The target is an archaeal protein containing an N-acetyltransferase domain. The site takes in a strand running from E142 to H146, the loop after it (D147 to T150), and neighbouring strand residues such as R84, V86, R120, E122 and L156. Around these lie E31 to P42 and T76 to K79.

Target sequence: MFTWCTAQSPAAWSEAWAEAACELFLSQTGESYTPRSLASLPVPTWNGNLMLLEHGPEEAVSTVGPQRLRGLLWTTPFKDVELRVVAFAVHGQLQGQGLGSKGWEMAIRAGKDEGLSGVRLEVRANNTGAIRFYERRGLKAEGHLHDYYTDGVGLLMRGPMPDDPPWEG

The starting binder is a 75-residue minibinder: MKKTKRKRFSIEIKGKSLIVEVEQEDGEITIRVLEAVNMDEEDIIDMLEDYSFQILSRLAAAGFSVSKADFKIES

Every structure here is computed, and anything I call an effect on binding is a prediction, with no measurement behind it. At the start, the binder's first strand pairs with the target's, S10 to H146 and E12 to H144, while its first helix presents D50, Y51, F53, Q54 and R58. Each design is made from, and compared with, the best one so far, which I'll call the template.

In this binder, D50A/L56Y is predicted to reduce binding. Both positions are on the helix, where D50 forms a salt bridge with the target's K79 and L56 grazes its P42. Alanine gives up the charge and tyrosine adds bulk, but the variant can't be placed reliably on the target, and either could be responsible.

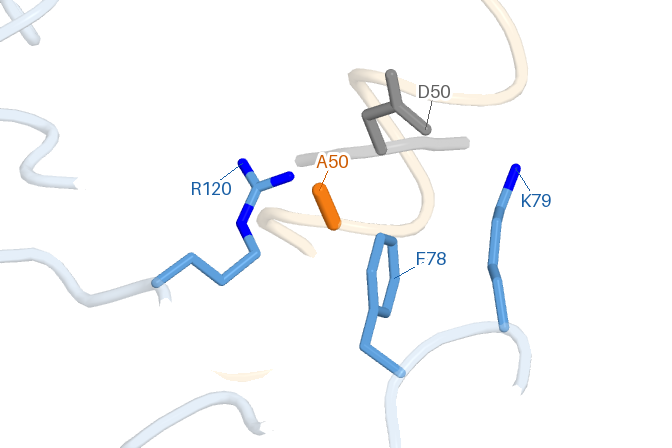
D50A near the target's F78, K79 and R120, with the old side chain gray, the new one orange and target residues blue. Each close-up shows one of several predicted models, with close polar atoms joined by dashes; the description keeps to bonds found in a majority of the models.

The A61K change seems to do nothing for predicted binding. This helix alanine only brushes the target's E31 and S32. Lysine reaches E31 and forms a salt bridge, but the binder's R58 loses its own bridge to that residue, and the new charge sits near the target's R124. It looks like an even trade, despite added contact between the binder's R8 and the target's Y149.

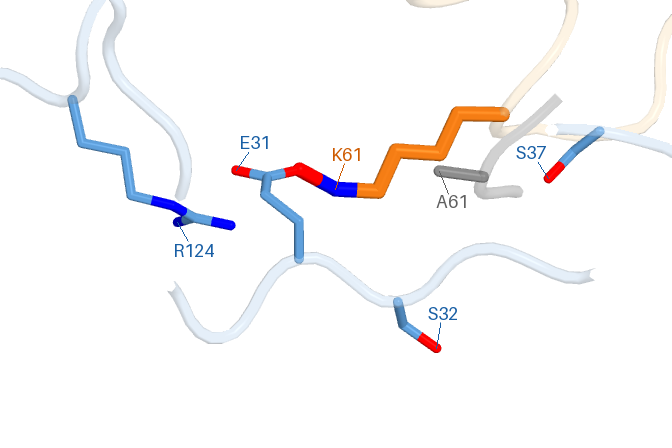
A61K with the target's E31, S32, S37 and R124.

Predicted binding strength for the R58W variant seems level with the template. Tryptophan gives up the salt bridge to the target's E31 and lies against its L145 to D147 and G152 to G154. Other contacts shift too, with the binder's I13 leaving the target's L156 and Q54 leaving R84, so the gains and losses may cancel.

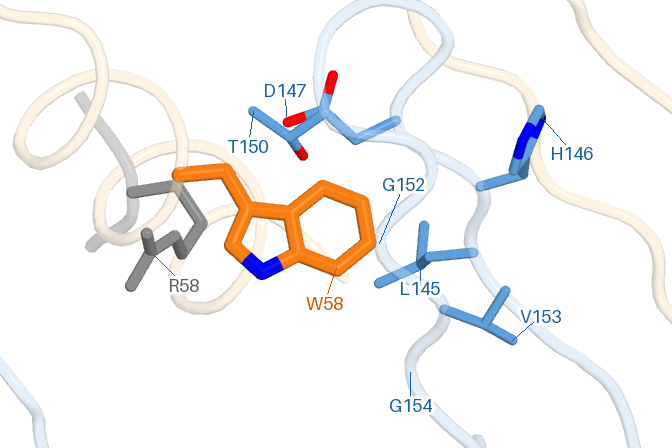
R58W with the target's L145 to D147, T150 and G152 to G154.

Following E12M/D50R, predicted binding is reduced, and no dependable pose emerges. The binder's E12 pairs with the target's H144 through its backbone, which methionine could also do. Arginine at 50 puts a positive charge where the template has an acid facing the target's K79. That makes D50R my suspect, though the mutations aren't separated.

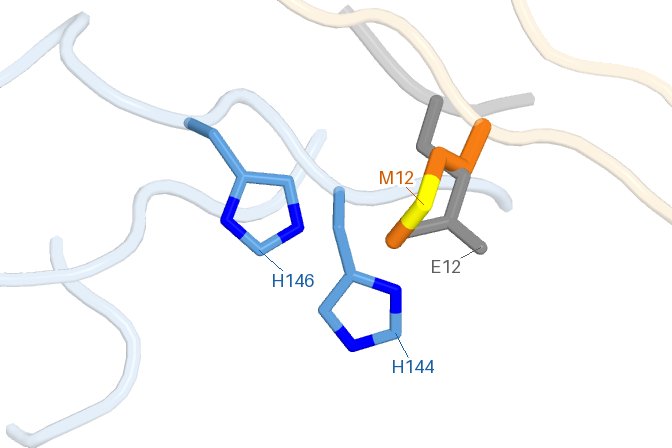
E12M beside the target's H144 and H146.

In this binder, A61L is not expected to alter binding. Leucine brings a larger, greasy side chain to the spot near the target's polar E31 and S32. The modelled pose is too uncertain to say what it touches.

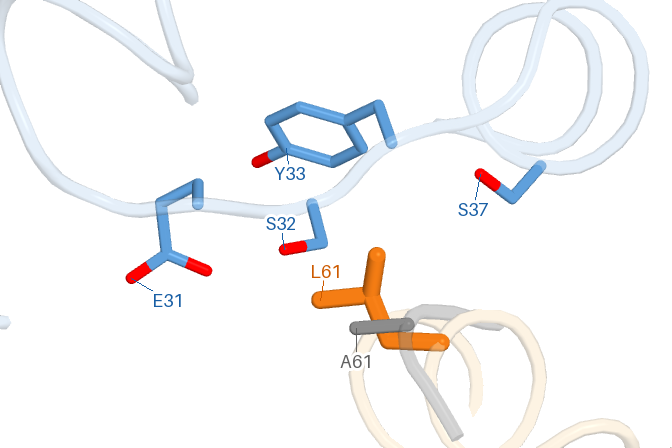
A61L with the target's E31, S32, Y33 and S37.

The F53W change seems to make no difference in the prediction. On the helix, F53 rests against the target's P42 and R84, while tryptophan keeps only P42. A larger ring appears tolerated but finds nothing extra.

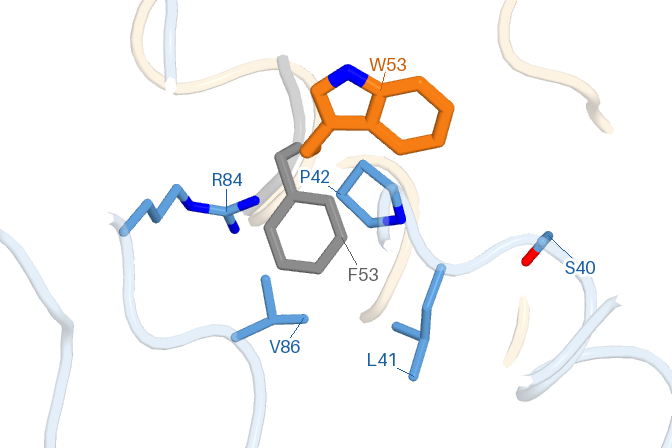
F53W with the target's S40, L41, P42, R84 and V86.

Computed binding strength for the E49G variant seems lower than for the template. E49 has only glancing contact with the target's F78 and K79, and the variant has no clear pose. Glycine may loosen the binder's helix, and it also removes a negative charge near the target's lysine.

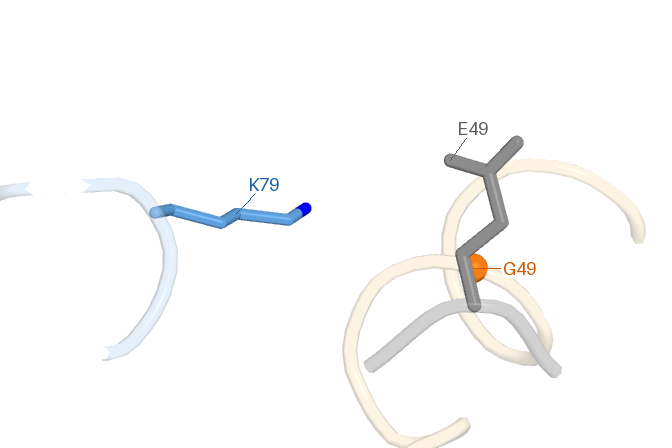
E49G near the target's K79.

Following Y51I/A61K, modelled binding is weaker, with no settled pose. The binder's Y51 lies against the target's R120 and L156. Since A61K alone is neutral, Y51I is the likelier cause. A shorter, branched side chain probably can't cover that surface as the ring does.

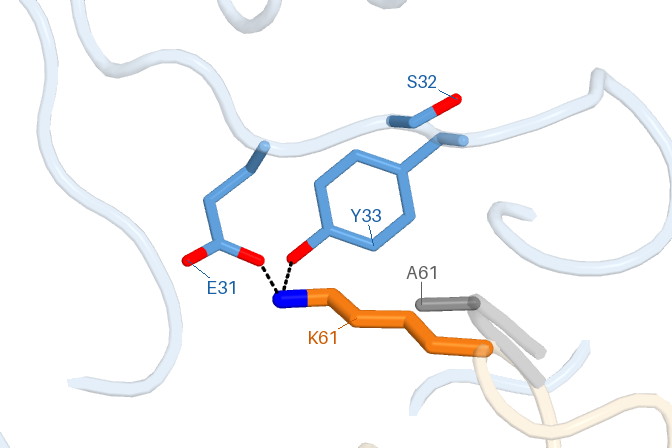
A61K with the target's E31, S32 and Y33.

In this binder, R8W leaves predicted binding unchanged. The strand residue R8 hardly reaches the target's D147, whereas W8 leans on Y148 and pairs with its backbone. Extending the strand pairing may be offset by losses elsewhere, including the binder's Q54 against the target's R84 and the salt bridge from R58 to E31.

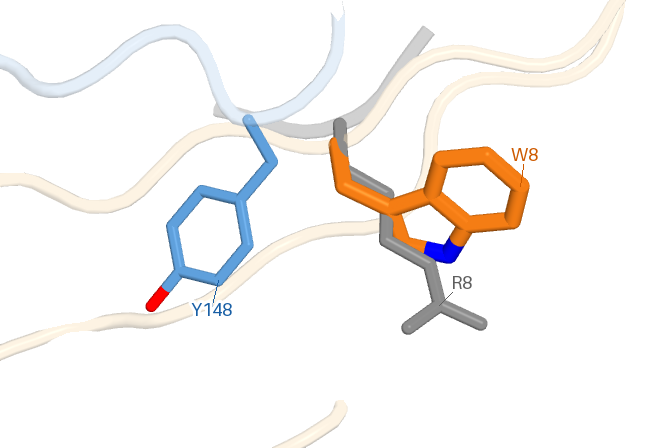
R8W beside the target's Y148.

The S57Q change seems to help predicted binding. Serine at this helix position scarcely reaches the target's Y33 and L41. Glutamine hydrogen-bonds to the target's Y33, R84 and the backbone of V86, and nestles against L41 and V86. That suggests a recess suited to a long side chain whose tip both donates and accepts hydrogen bonds. The binder's F9, R58 and A60 also gain contact with the target's Y148, Y149 and Y33, respectively. This becomes the template.

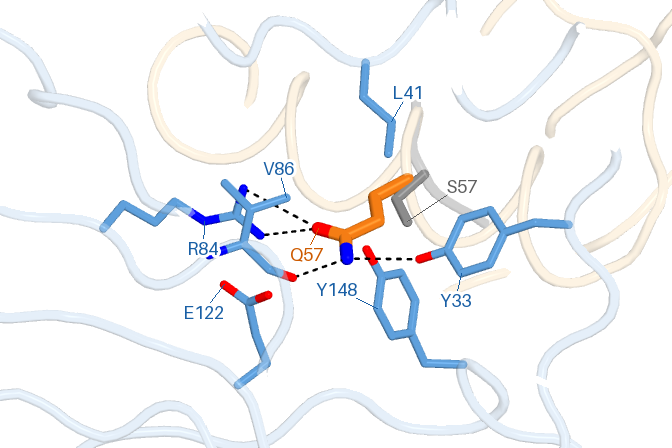
S57Q among the target's Y33, L41, R84, V86, E122 and Y148.

Expected binding strength for the I11Y variant seems on a par with the new template. Either side chain at this strand position sits against the target's L145, so the ring gains no new partner. The binder's Q54 also loses contact with the target's R84.

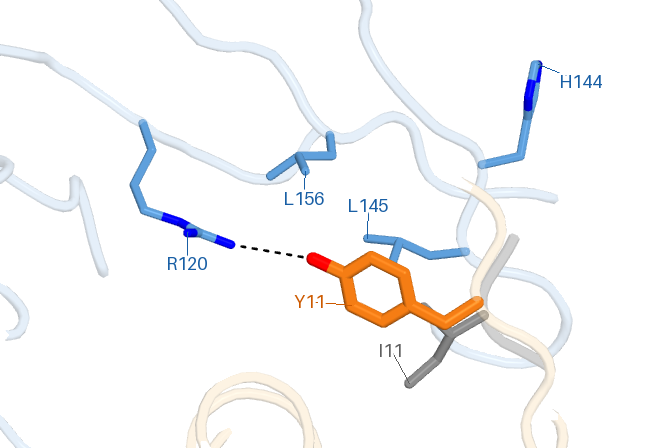
I11Y with the target's R120, H144, L145 and L156.

Following Q57S/R58Q, predicted binding drops and the pose becomes uncertain. Going back to serine removes the side chain that bonds to the target's Y33, R84 and V86, which could be explanation enough. Glutamine at 58 also replaces an arginine that bridges to the target's E31 and touches Y148 and Y149, but its share of the loss is unknown.

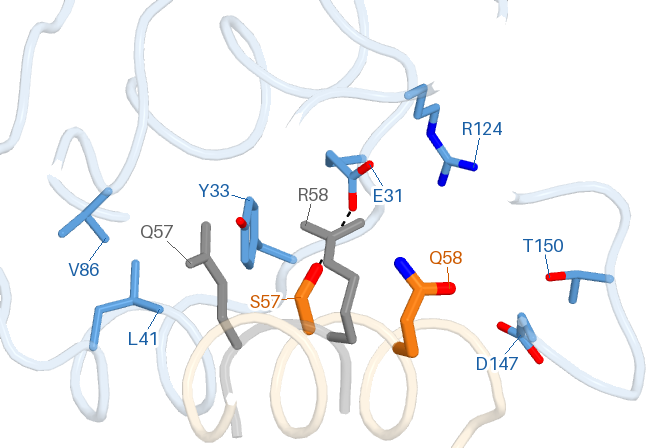
Q57S/R58Q with target residues including E31, Y33, L41, V86 and R124.

In this binder, K68P has no predicted effect on binding. The loop lysine has no lasting contact with the target. Proline settles against the target's P42, but that peripheral contact apparently adds little.

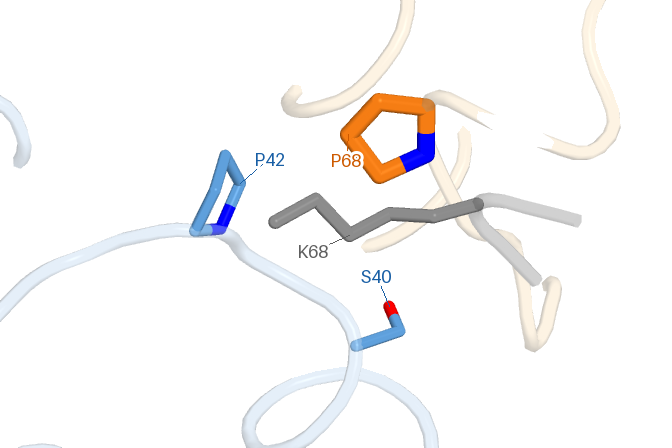
K68P near the target's S40 and P42.

The D50Y change seems to hurt, going by the prediction. Tyrosine can't form the salt bridge to the target's K79, and no reliable pose is found. Here position 50 changes alone, and the result agrees with the designs containing alanine or arginine. My inference is that a small acid suits this spot near the target's basic K79, R84 and R120.

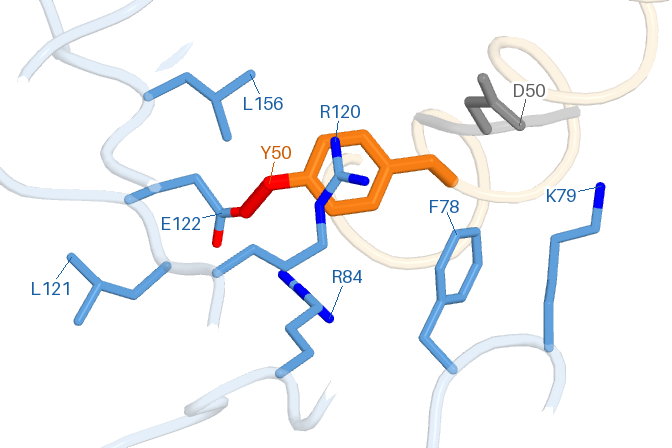
D50Y with target residues including F78, K79, R84 and R120.

Predicted binding strength for the T4I variant seems higher than for the template. Neither residue at this loop position holds on to the target, so direct contacts don't explain it. Elsewhere, the binder's K68 meets the target's S40 and F71 meets L41 and P42, while Q57 stops resting on V86. The effect may be indirect, and T4I joins S57Q in the template.

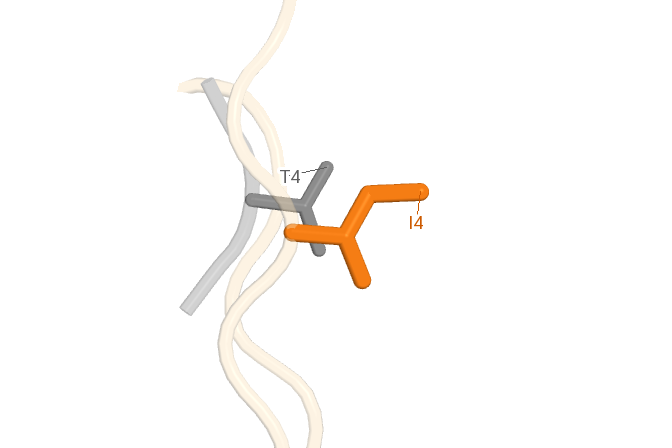
T4I, with no target residue close enough to draw.

Following E12P/K14L, predicted binding is greatly reduced, and the binder has no trustworthy pose. Its E12 makes a backbone hydrogen bond with the target's H144 and also bonds to H146, while the loop residue K14 just skims the target's E142. Proline lacks a backbone NH and fits poorly in a strand, so broken pairing is the likely cause, although K14L isn't tested alone.

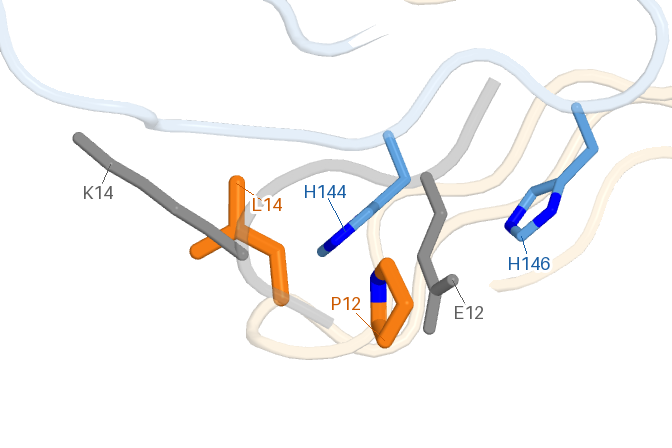
E12P/K14L laid onto the template's pose, with the target's H144 and H146.

In this binder, R58F is predicted to boost binding. Arginine bridges to the target's E31 and touches Y148 and Y149, but also sits near the like-charged R124. Phenylalanine removes both charge interactions and keeps contact with Y148. The binder's F53 gains the target's T76 and A60 gains L41, though Y51 loses a hydrogen bond to R120. Removing the charge probably isn't the whole story, since tryptophan is neutral on the earlier template, where it lies on a different patch. A compact ring against the target's Y148 may simply fit better. R58F is carried forward.

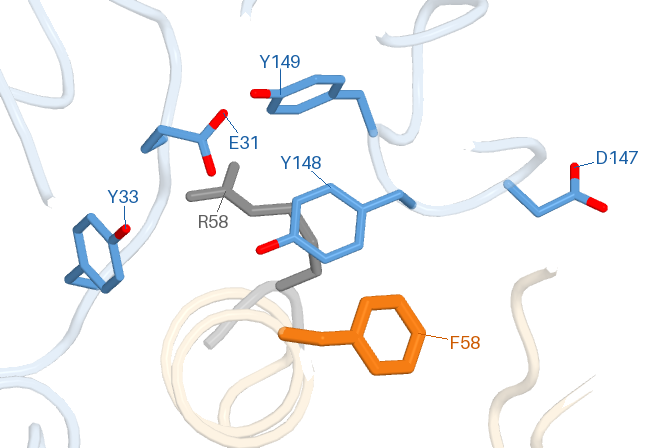
R58F with the target's E31, Y33, D147, Y148 and Y149.

The K14H/A62K change seems to help in the model. Histidine, like the lysine before it, only grazes the target's E142. On the helix, A62 has no stable contact, while K62 reaches over to hydrogen-bond with the target's T150 and the backbone of Y148. The contacts point to A62K, but neither mutation is isolated, and both are kept.

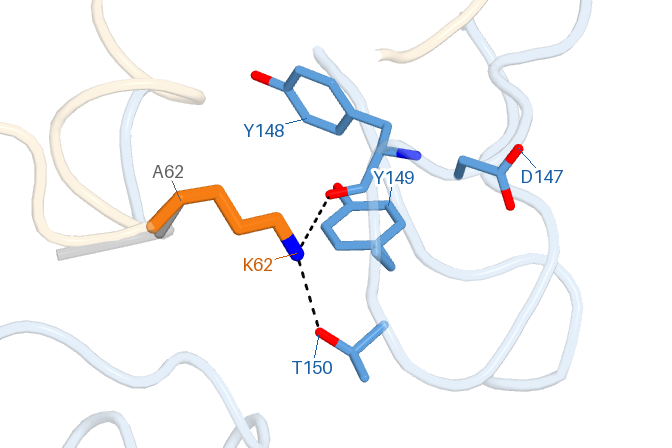
A62K with the target's D147, Y148, Y149 and T150.

That makes T4I/K14H/S57Q/R58F/A62K the best design overall. It is predicted to bind far better than the start, and its interface is modelled with confidence.

Final sequence: MKKIKRKRFSIEIHGKSLIVEVEQEDGEITIRVLEAVNMDEEDIIDMLEDYSFQILQFLAAKGFSVSKADFKIES

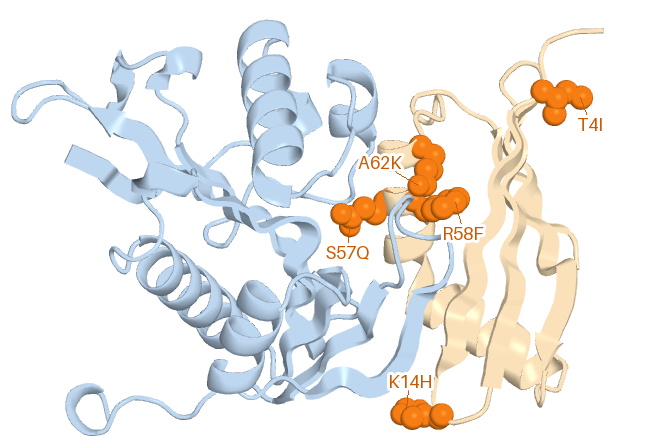
The final complex, with the target pale blue, the binder pale orange and the side chains that differ from the start as orange spheres.

For this target, the predictions favor a paired strand with a helix alongside it. Binder positions 10 and 12 need backbones free to bond with the target's H146 and H144, while hydrophobic side chains at 9, 11 and 13 cover its Y148, L145 and L156. On the helix, they favor aspartate at 50 and aromatic rings at 51, against the target's L156, and at 53, against its P42, T76, F78 and R84. Q54 reaches the target's E122 and Y148 in the final model.

The best-supported interface gains are glutamine at 57, bonding to the target's Y33, R84 and V86, and phenylalanine at 58, against its Y148. Lysine at 62 is a plausible addition, and isoleucine at 4 is favored without a direct contact. Avoid replacing D50, putting glycine at 49 or shortening 57, and probably also proline in the paired strand or losing the ring at 51. The larger side chains tried at 8, 11, 53 and 61 bring no predicted gain.